Designing an antibody Fv against MPT63

The binder covers a patch of strands and adjoining loops on MPT63, an immunogenic protein from Mycobacterium tuberculosis. This surface mixes nonpolar side chains with threonines, glutamines, charged residues and backbone groups available for hydrogen bonding.

Target sequence: AYPITGKLGSELTMTDTVGQVVLGWKVSDLKSSTAVIPGYPVAGQVWEATATVNAIRGSVTPAVSQFNARTADGINYRVLWQAAGPDTISGATIPQGEQSTGKIYFDVTGPSPTIVAMNNGMEDLLIWEP

Starting design: VH: QVQLVQSGAEVKKPGASVKVSCKASGYTFTTSIMEWVRQAPRQGLEWMGEIIPENGQTRLNQKFKDRVTMTRDTSTSTVYMELSSLRSEDTAVYYCARYKGKYALDYWGQGTLVTVSS VL: DIVMTQTPLSLSVTPGQPASISCRSSQSLYNEKNPKSLYWYLHKPGQPPQLLIYEISNRFSGVPDRFSGSGSGTDFTLKISRVEAEDVGVYYCMQIAGGSFTFGGGTKVEIK

All structures and binding effects here come from computer models, and none is measured. Numbering runs sequentially along each chain. Binder residues always carry VH or VL, and residues without either label belong to the target. Each step is compared with the baseline, the best design so far.

At the start, VH E35 and VH E50 form salt bridges with target R57, while VH I33 and VH Y99 rest against it. CDR-H2 lies along target L12, T13 and T15, and the VL loops reach target Q20, V21, S59 and Q96.

1. The variant with VH I52->Y and VL K33->T has lower predicted affinity than the baseline. The isoleucine sits against target T13 and V22, whereas the tyrosine reaches I56 and hydrogen bonds to E11. VH I33 also loses touch with V22 and R57, suggesting that the ring disturbs the local fit. The threonine keeps the V21 contact and backbone pairing with S59 but drops a further hydrogen bond to that serine.

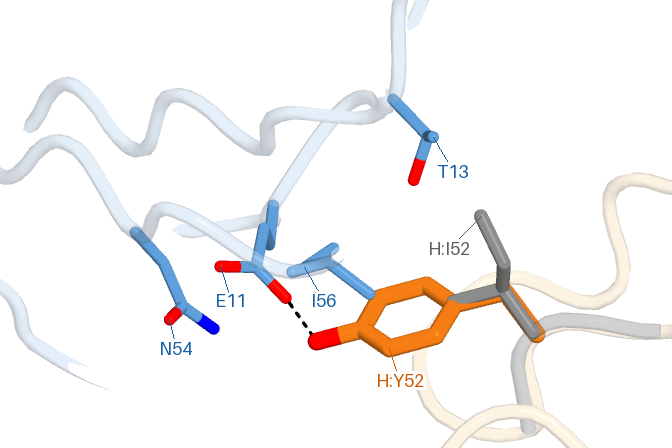
VH I52->Y near target E11, T13, N54 and I56, with the old binder overlaid on the new pose, the old side chain gray, the new one orange and target residues blue. The close-ups each come from a single predicted structure, whose polar contacts are dashed; the description keeps to bonds found in a majority of the models.

2. For VH E54->L with VL K33->N and VL N34->S, predicted binding is weaker than the baseline's. Leucine cannot reproduce the glutamate's hydrogen bonds to target T13, and the serine loses the bond that VL N34 makes to Q96. VL N33 preserves the lysine's contacts with V21 and S59, so the other two swaps are likelier causes.

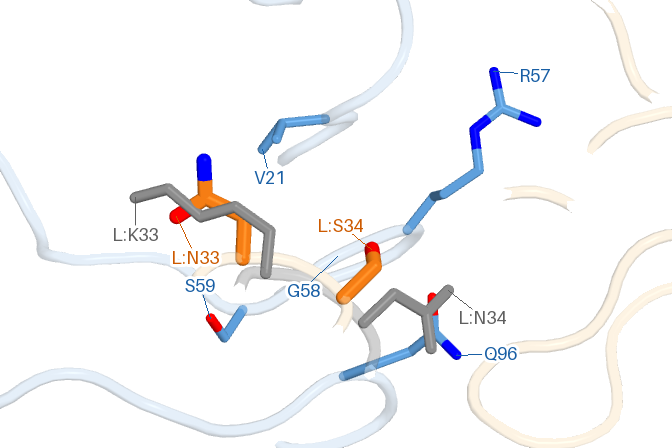
VL K33->N and VL N34->S with target V21, R57, G58, S59 and Q96.

3. Versus the baseline, the variant with VH T31->S and VH E54->Q is predicted to be a far stronger binder. The serine hydrogen bonds to target E11, which the threonine only brushes. The glutamine still lies against L12 and T13 and bonds to the T13 backbone. Removing a negative charge near E11 may relieve repulsion, though neither swap is tested alone. Both enter the baseline.

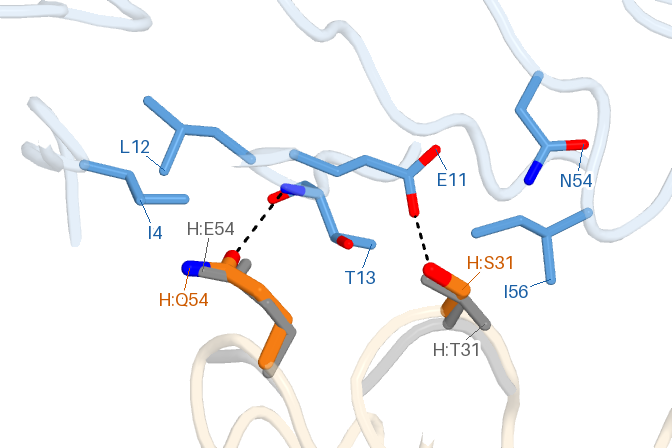
VH E54->Q and VH T31->S with target I4, E11, L12, T13, N54 and I56.

4. Swapping in VH N55->S and VH G101->L gives far lower predicted affinity than the baseline's. Beforehand, the asparagine touches target I4 and bonds to the T13 backbone, while the glycine's backbone bonds to I56 and Q96. Serine may be too short to do the asparagine's job, but the variant cannot be placed reliably on the target, so the cause stays open.

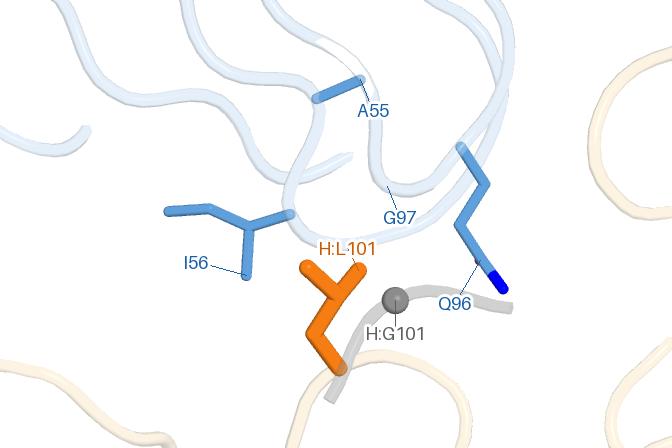
VH G101->L with target A55, I56, Q96 and G97.

5. Here the swaps are VH Y99->E, VH K102->T and VL N34->H, and modelled binding is far weaker than the baseline's. The original tyrosine leans on target R57 and, like VL N34, hydrogen bonds to Q96, while the lysine makes little contact. No dependable complex emerges. Losing the aromatic ring beside R57 is one plausible cause.

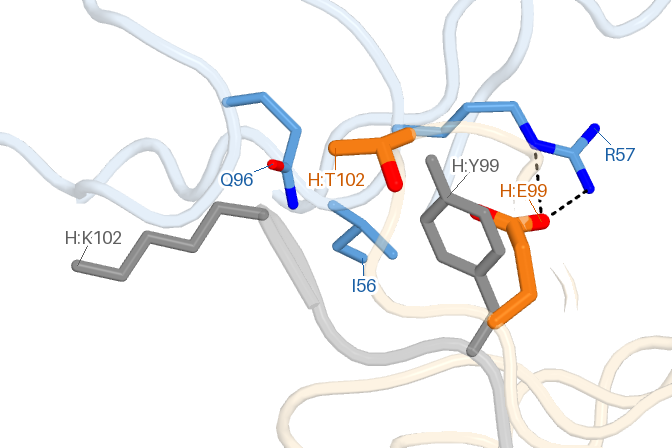
VH Y99->E and VH K102->T with target I56, R57 and Q96.

6. Against the baseline, VH S32->P with VL E55->Q is expected to bind about equally well. The serine only skims target I56, and the proline makes no lasting contact. Glutamate and glutamine alike just graze Q96. The bond from VH S31 to E11 disappears without evident cost, suggesting that it is dispensable. Neither swap is kept.

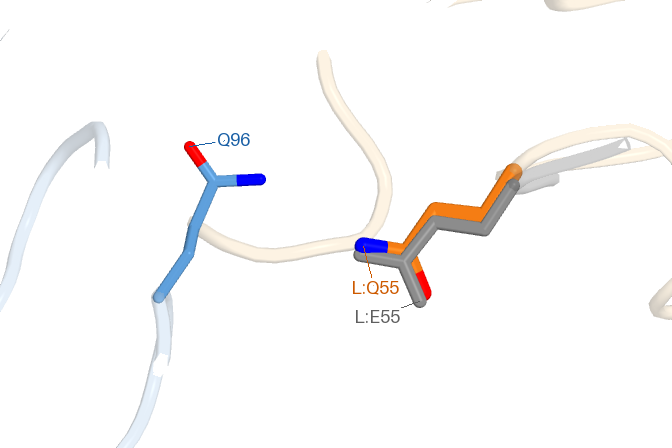
VL E55->Q with target Q96.

7. The variant with VL N34->F, VL A97->V and VL S100->P has higher predicted affinity than the baseline. Phenylalanine trades the asparagine's hydrogen bond to target Q96 for packing across Q20, V21, R57 and G58, while VL E55 picks up a bond to Q96. The valine's backbone bonds to Q20, and the proline, like the serine before it, has no stable target contact. Burying the ring plausibly helps, although its share is not isolated. All three swaps are carried forward.

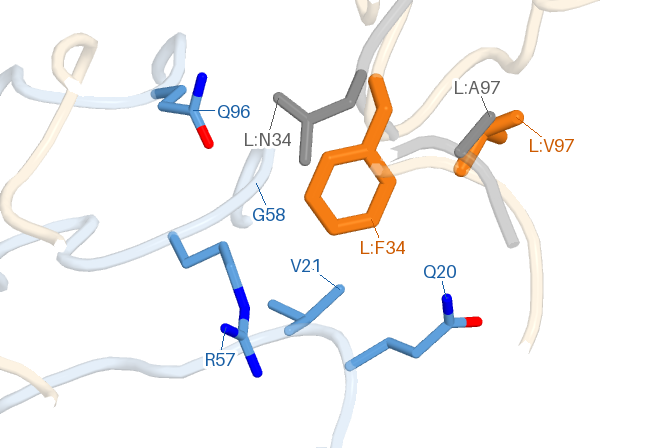
VL N34->F and VL A97->V with target Q20, V21, R57, G58 and Q96.

8. For VH I52->W with VL E55->Y, computed binding is far weaker than the baseline's. The swaps replace an isoleucine fitted against target T13 and V22 and a glutamate bonded to Q96, and the resulting pose is too uncertain to read. Together with step 1, this hints that a large ring fits poorly in place of VH I52.

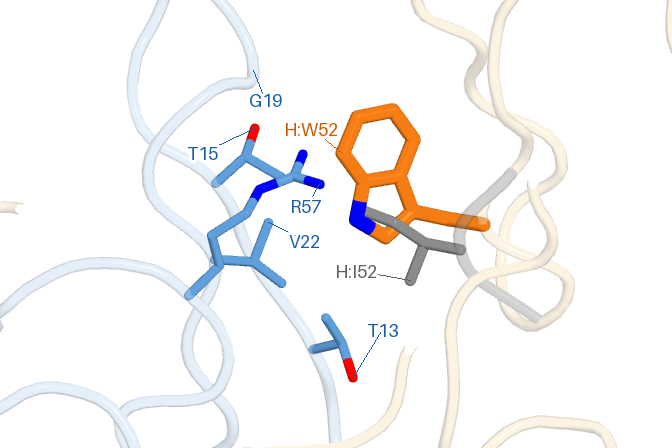
VH I52->W with target T13, T15, G19, V22 and R57.

9. Relative to the baseline, VH Y99->D with VH G101->N is predicted to be a far weaker binder. In the baseline, the tyrosine contacts target R57 and Q96, and the glycine pairs with the I56 backbone. The variant has no trustworthy pose. As in step 5, an acid replaces the ring and probably cannot supply its packing surface.

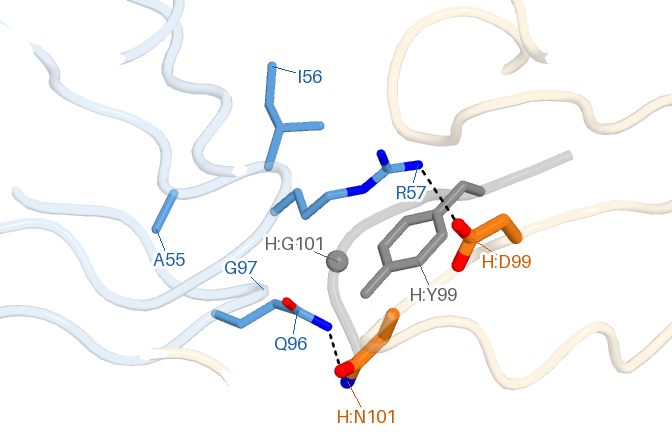
VH G101->N and VH Y99->D with target A55, I56, R57, Q96 and G97.

10. With VH I33->W, VH N55->T and VL F34->Y, predicted affinity is far below the baseline's. Each swap alters an engaged residue: the isoleucine on target V22, I56 and R57, the asparagine on I4 and T13, and the phenylalanine on the patch around V21. Crowding or a lost hydrogen bond could be responsible, but there is no reliable structure to decide between them.

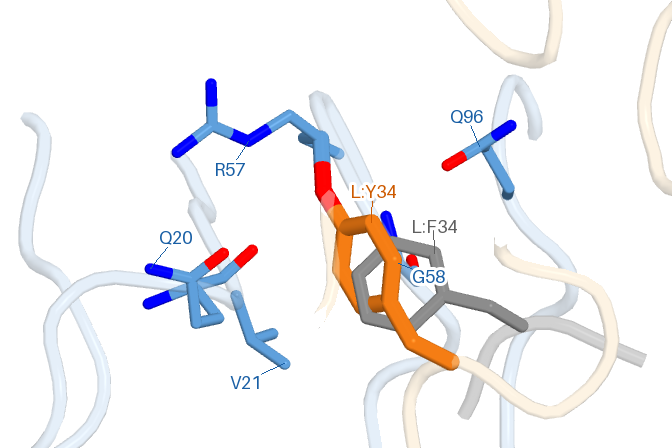
VL F34->Y with target Q20, V21, R57, G58 and Q96.

11. This step assesses VH S31->T with VH Q54->N, and predicted binding is weaker than the baseline's. Restoring threonine loses the serine's bond to target E11. The asparagine bonds to T13 and to the E11 and T13 backbones but gives up the glutamine's packing against L12. Elsewhere, VH Q57 loses its bond to T15 and VL K33 gains a salt bridge to D16. New polar contacts evidently need not improve a design.

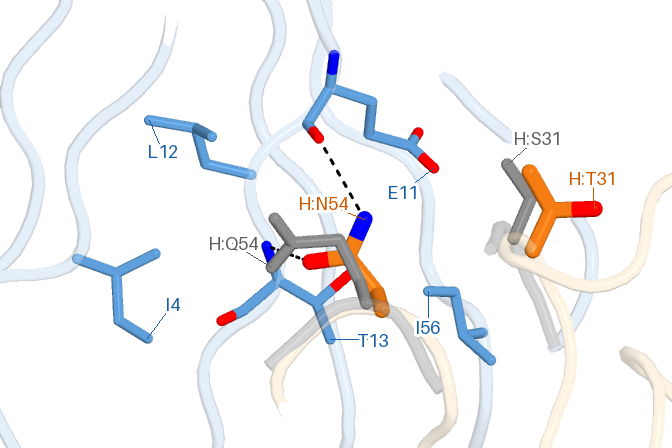
VH Q54->N and VH S31->T with target I4, E11, L12, T13 and I56.

12. Versus the baseline, VH Q54->G with VH Y99->Q is expected to bind far more weakly. Glycine surrenders the packing against target L12 and T13 and the bond to the T13 backbone. VH Q99 hydrogen bonds to R57 but lacks the tyrosine's packing there and its hold on Q96. Both sites lose contact surface, which may explain the size of the drop.

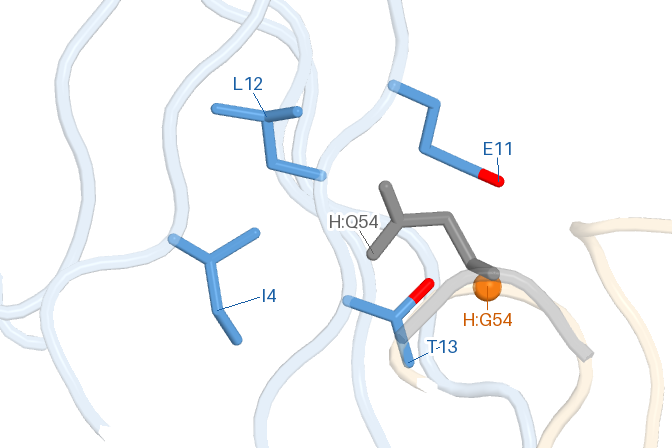
VH Q54->G with target I4, E11, L12 and T13.

13. The variant with VH Q54->N and VL F34->L has slightly lower predicted affinity than the baseline. This time the asparagine retains packing against target L12 and T13 while adding hydrogen bonds. Leucine covers Q20 and G58 but misses V21 and R57, which the phenylalanine reaches. Either swap could account for the small decline.

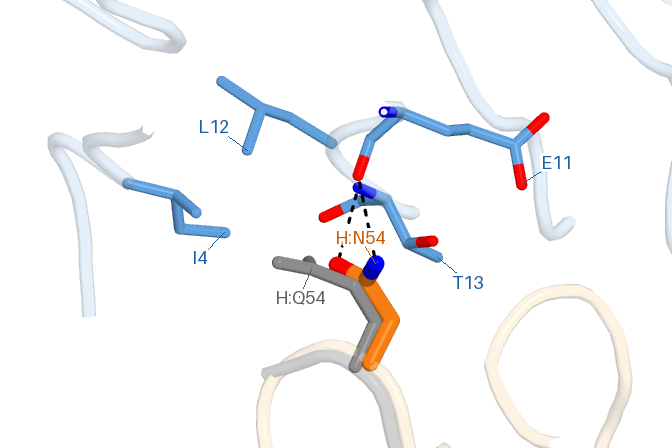
VH Q54->N with target I4, E11, L12 and T13.

14. For VH G101->H with VL V97->Q, modelled binding is on par with the baseline's. Histidine loses the glycine's backbone pairing with target I56, but rests on G97 and bonds to Q96 through its backbone. The glutamine loses the valine's backbone bond to Q20. A side chain can apparently fit in place of VH G101, which shifts suspicion in steps 4 and 9 toward the accompanying swaps. The baseline is unchanged.

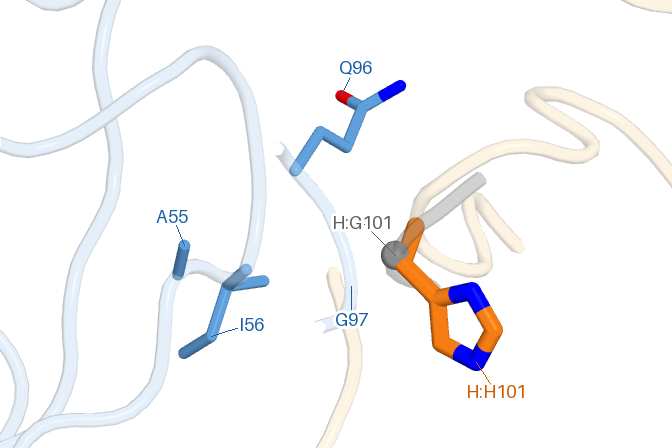
VH G101->H with target A55, I56, Q96 and G97.

15. Compared with the baseline, VH Y103->E with VL G99->A is predicted to be the stronger binder. Neither the tyrosine nor the glutamate holds a target contact, and the alanine, like the glycine, only brushes target Q20. However, VH R59 now lies against Q20 and hydrogen bonds to it and to the G19 backbone. The swapped residues' own contacts do not explain the gain, which may be indirect. Both swaps join the baseline.

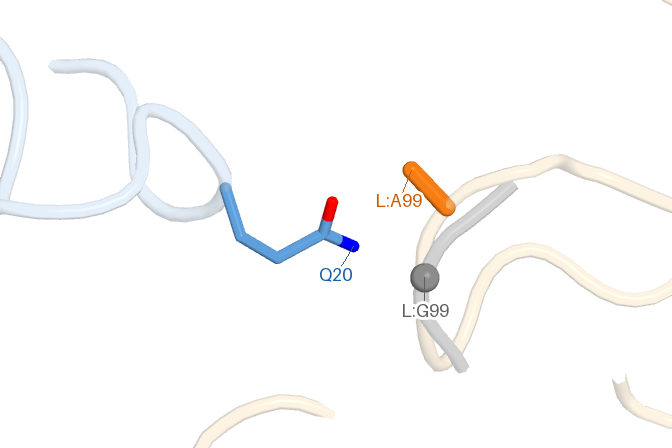
VL G99->A with target Q20.

16. Introducing VH K102->R and VL I96->T gives lower predicted affinity than the baseline's. In this baseline, the lysine forms a salt bridge with target E98 and bonds to the Q96 backbone. Arginine keeps the charge yet scarcely reaches Q96 and G97, perhaps because its broader tip fits differently. The threonine also loses the isoleucine's backbone bond to Q20, so both swaps may contribute.

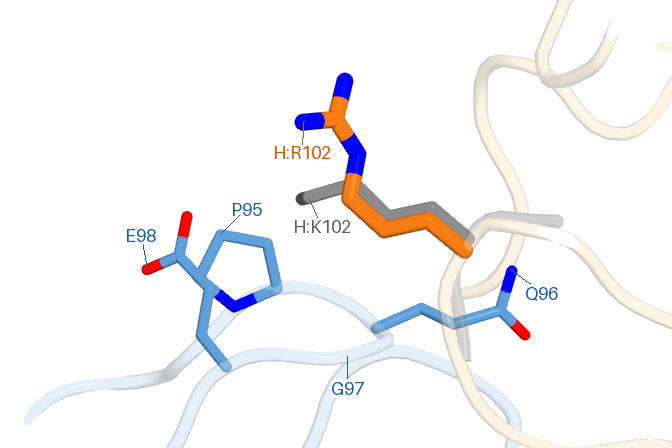
VH K102->R with target P95, Q96, G97 and E98.

17. Versus the baseline, VL K33->Y with VL F34->L is predicted to be about as good a binder. Tyrosine keeps the lysine's contact with target V21 and its backbone pairing with S59, as threonine and asparagine do in earlier steps. Leucine loses V21 but retains Q20, R57 and G58. Hydrogen bonds from VH Q57 and VH R59 disappear without a clear net penalty. Neither swap is adopted.

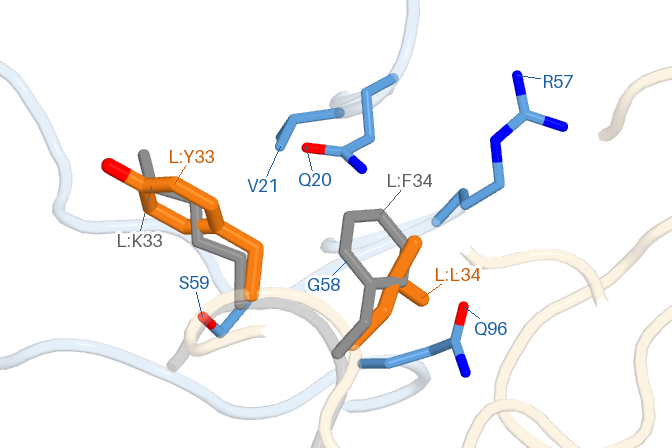
VL F34->L and VL K33->Y with target Q20, V21, R57, G58, S59 and Q96.

The best design is the baseline set in step 15, which is predicted to bind far more strongly than the start and has a confidently modelled interface. It carries VH T31->S, VH E54->Q, VH Y103->E, VL N34->F, VL A97->V, VL G99->A and VL S100->P.

Final design: VH: QVQLVQSGAEVKKPGASVKVSCKASGYTFTSSIMEWVRQAPRQGLEWMGEIIPQNGQTRLNQKFKDRVTMTRDTSTSTVYMELSSLRSEDTAVYYCARYKGKEALDYWGQGTLVTVSS VL: DIVMTQTPLSLSVTPGQPASISCRSSQSLYNEKFPKSLYWYLHKPGQPPQLLIYEISNRFSGVPDRFSGSGSGTDFTLKISRVEAEDVGVYYCMQIVGAPFTFGGGTKVEIK

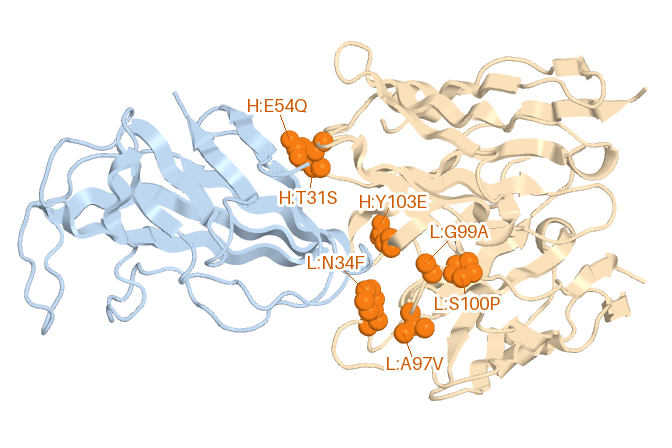
The whole final complex, with the target pale blue, the binder pale orange and side chains that differ from the start as orange spheres.

The predictions favor a binder that surrounds target R57 with both charge and packing. VH E35 and VH E50, which are never varied, supply the acids, while VH I33, VH Y99, VL F34 and VL F101 supply nonpolar surface. Tyrosine is favored at VH 99, where it also bonds to Q96. Phenylalanine suits VL 34, with leucine a near substitute.

Along target L12 and T13, the models favor compact VH I52, neutral VH Q54 and backbone-bonding VH N55, with a small serine at VH 31 near E11. They also favor lysine at VH 102 facing E98, and CDR-L3 backbone groups and VH R59 meeting Q20. At VL 33, the main contacts survive varied side chains.

The changes to avoid are replacing VH Y99 with an acid or amide, putting large rings at VH 33 or VH 52, stripping the polar side chain from VH 54, and exchanging VH N55 for serine or threonine. Because every step combines swaps, these preferences for single positions remain inferences.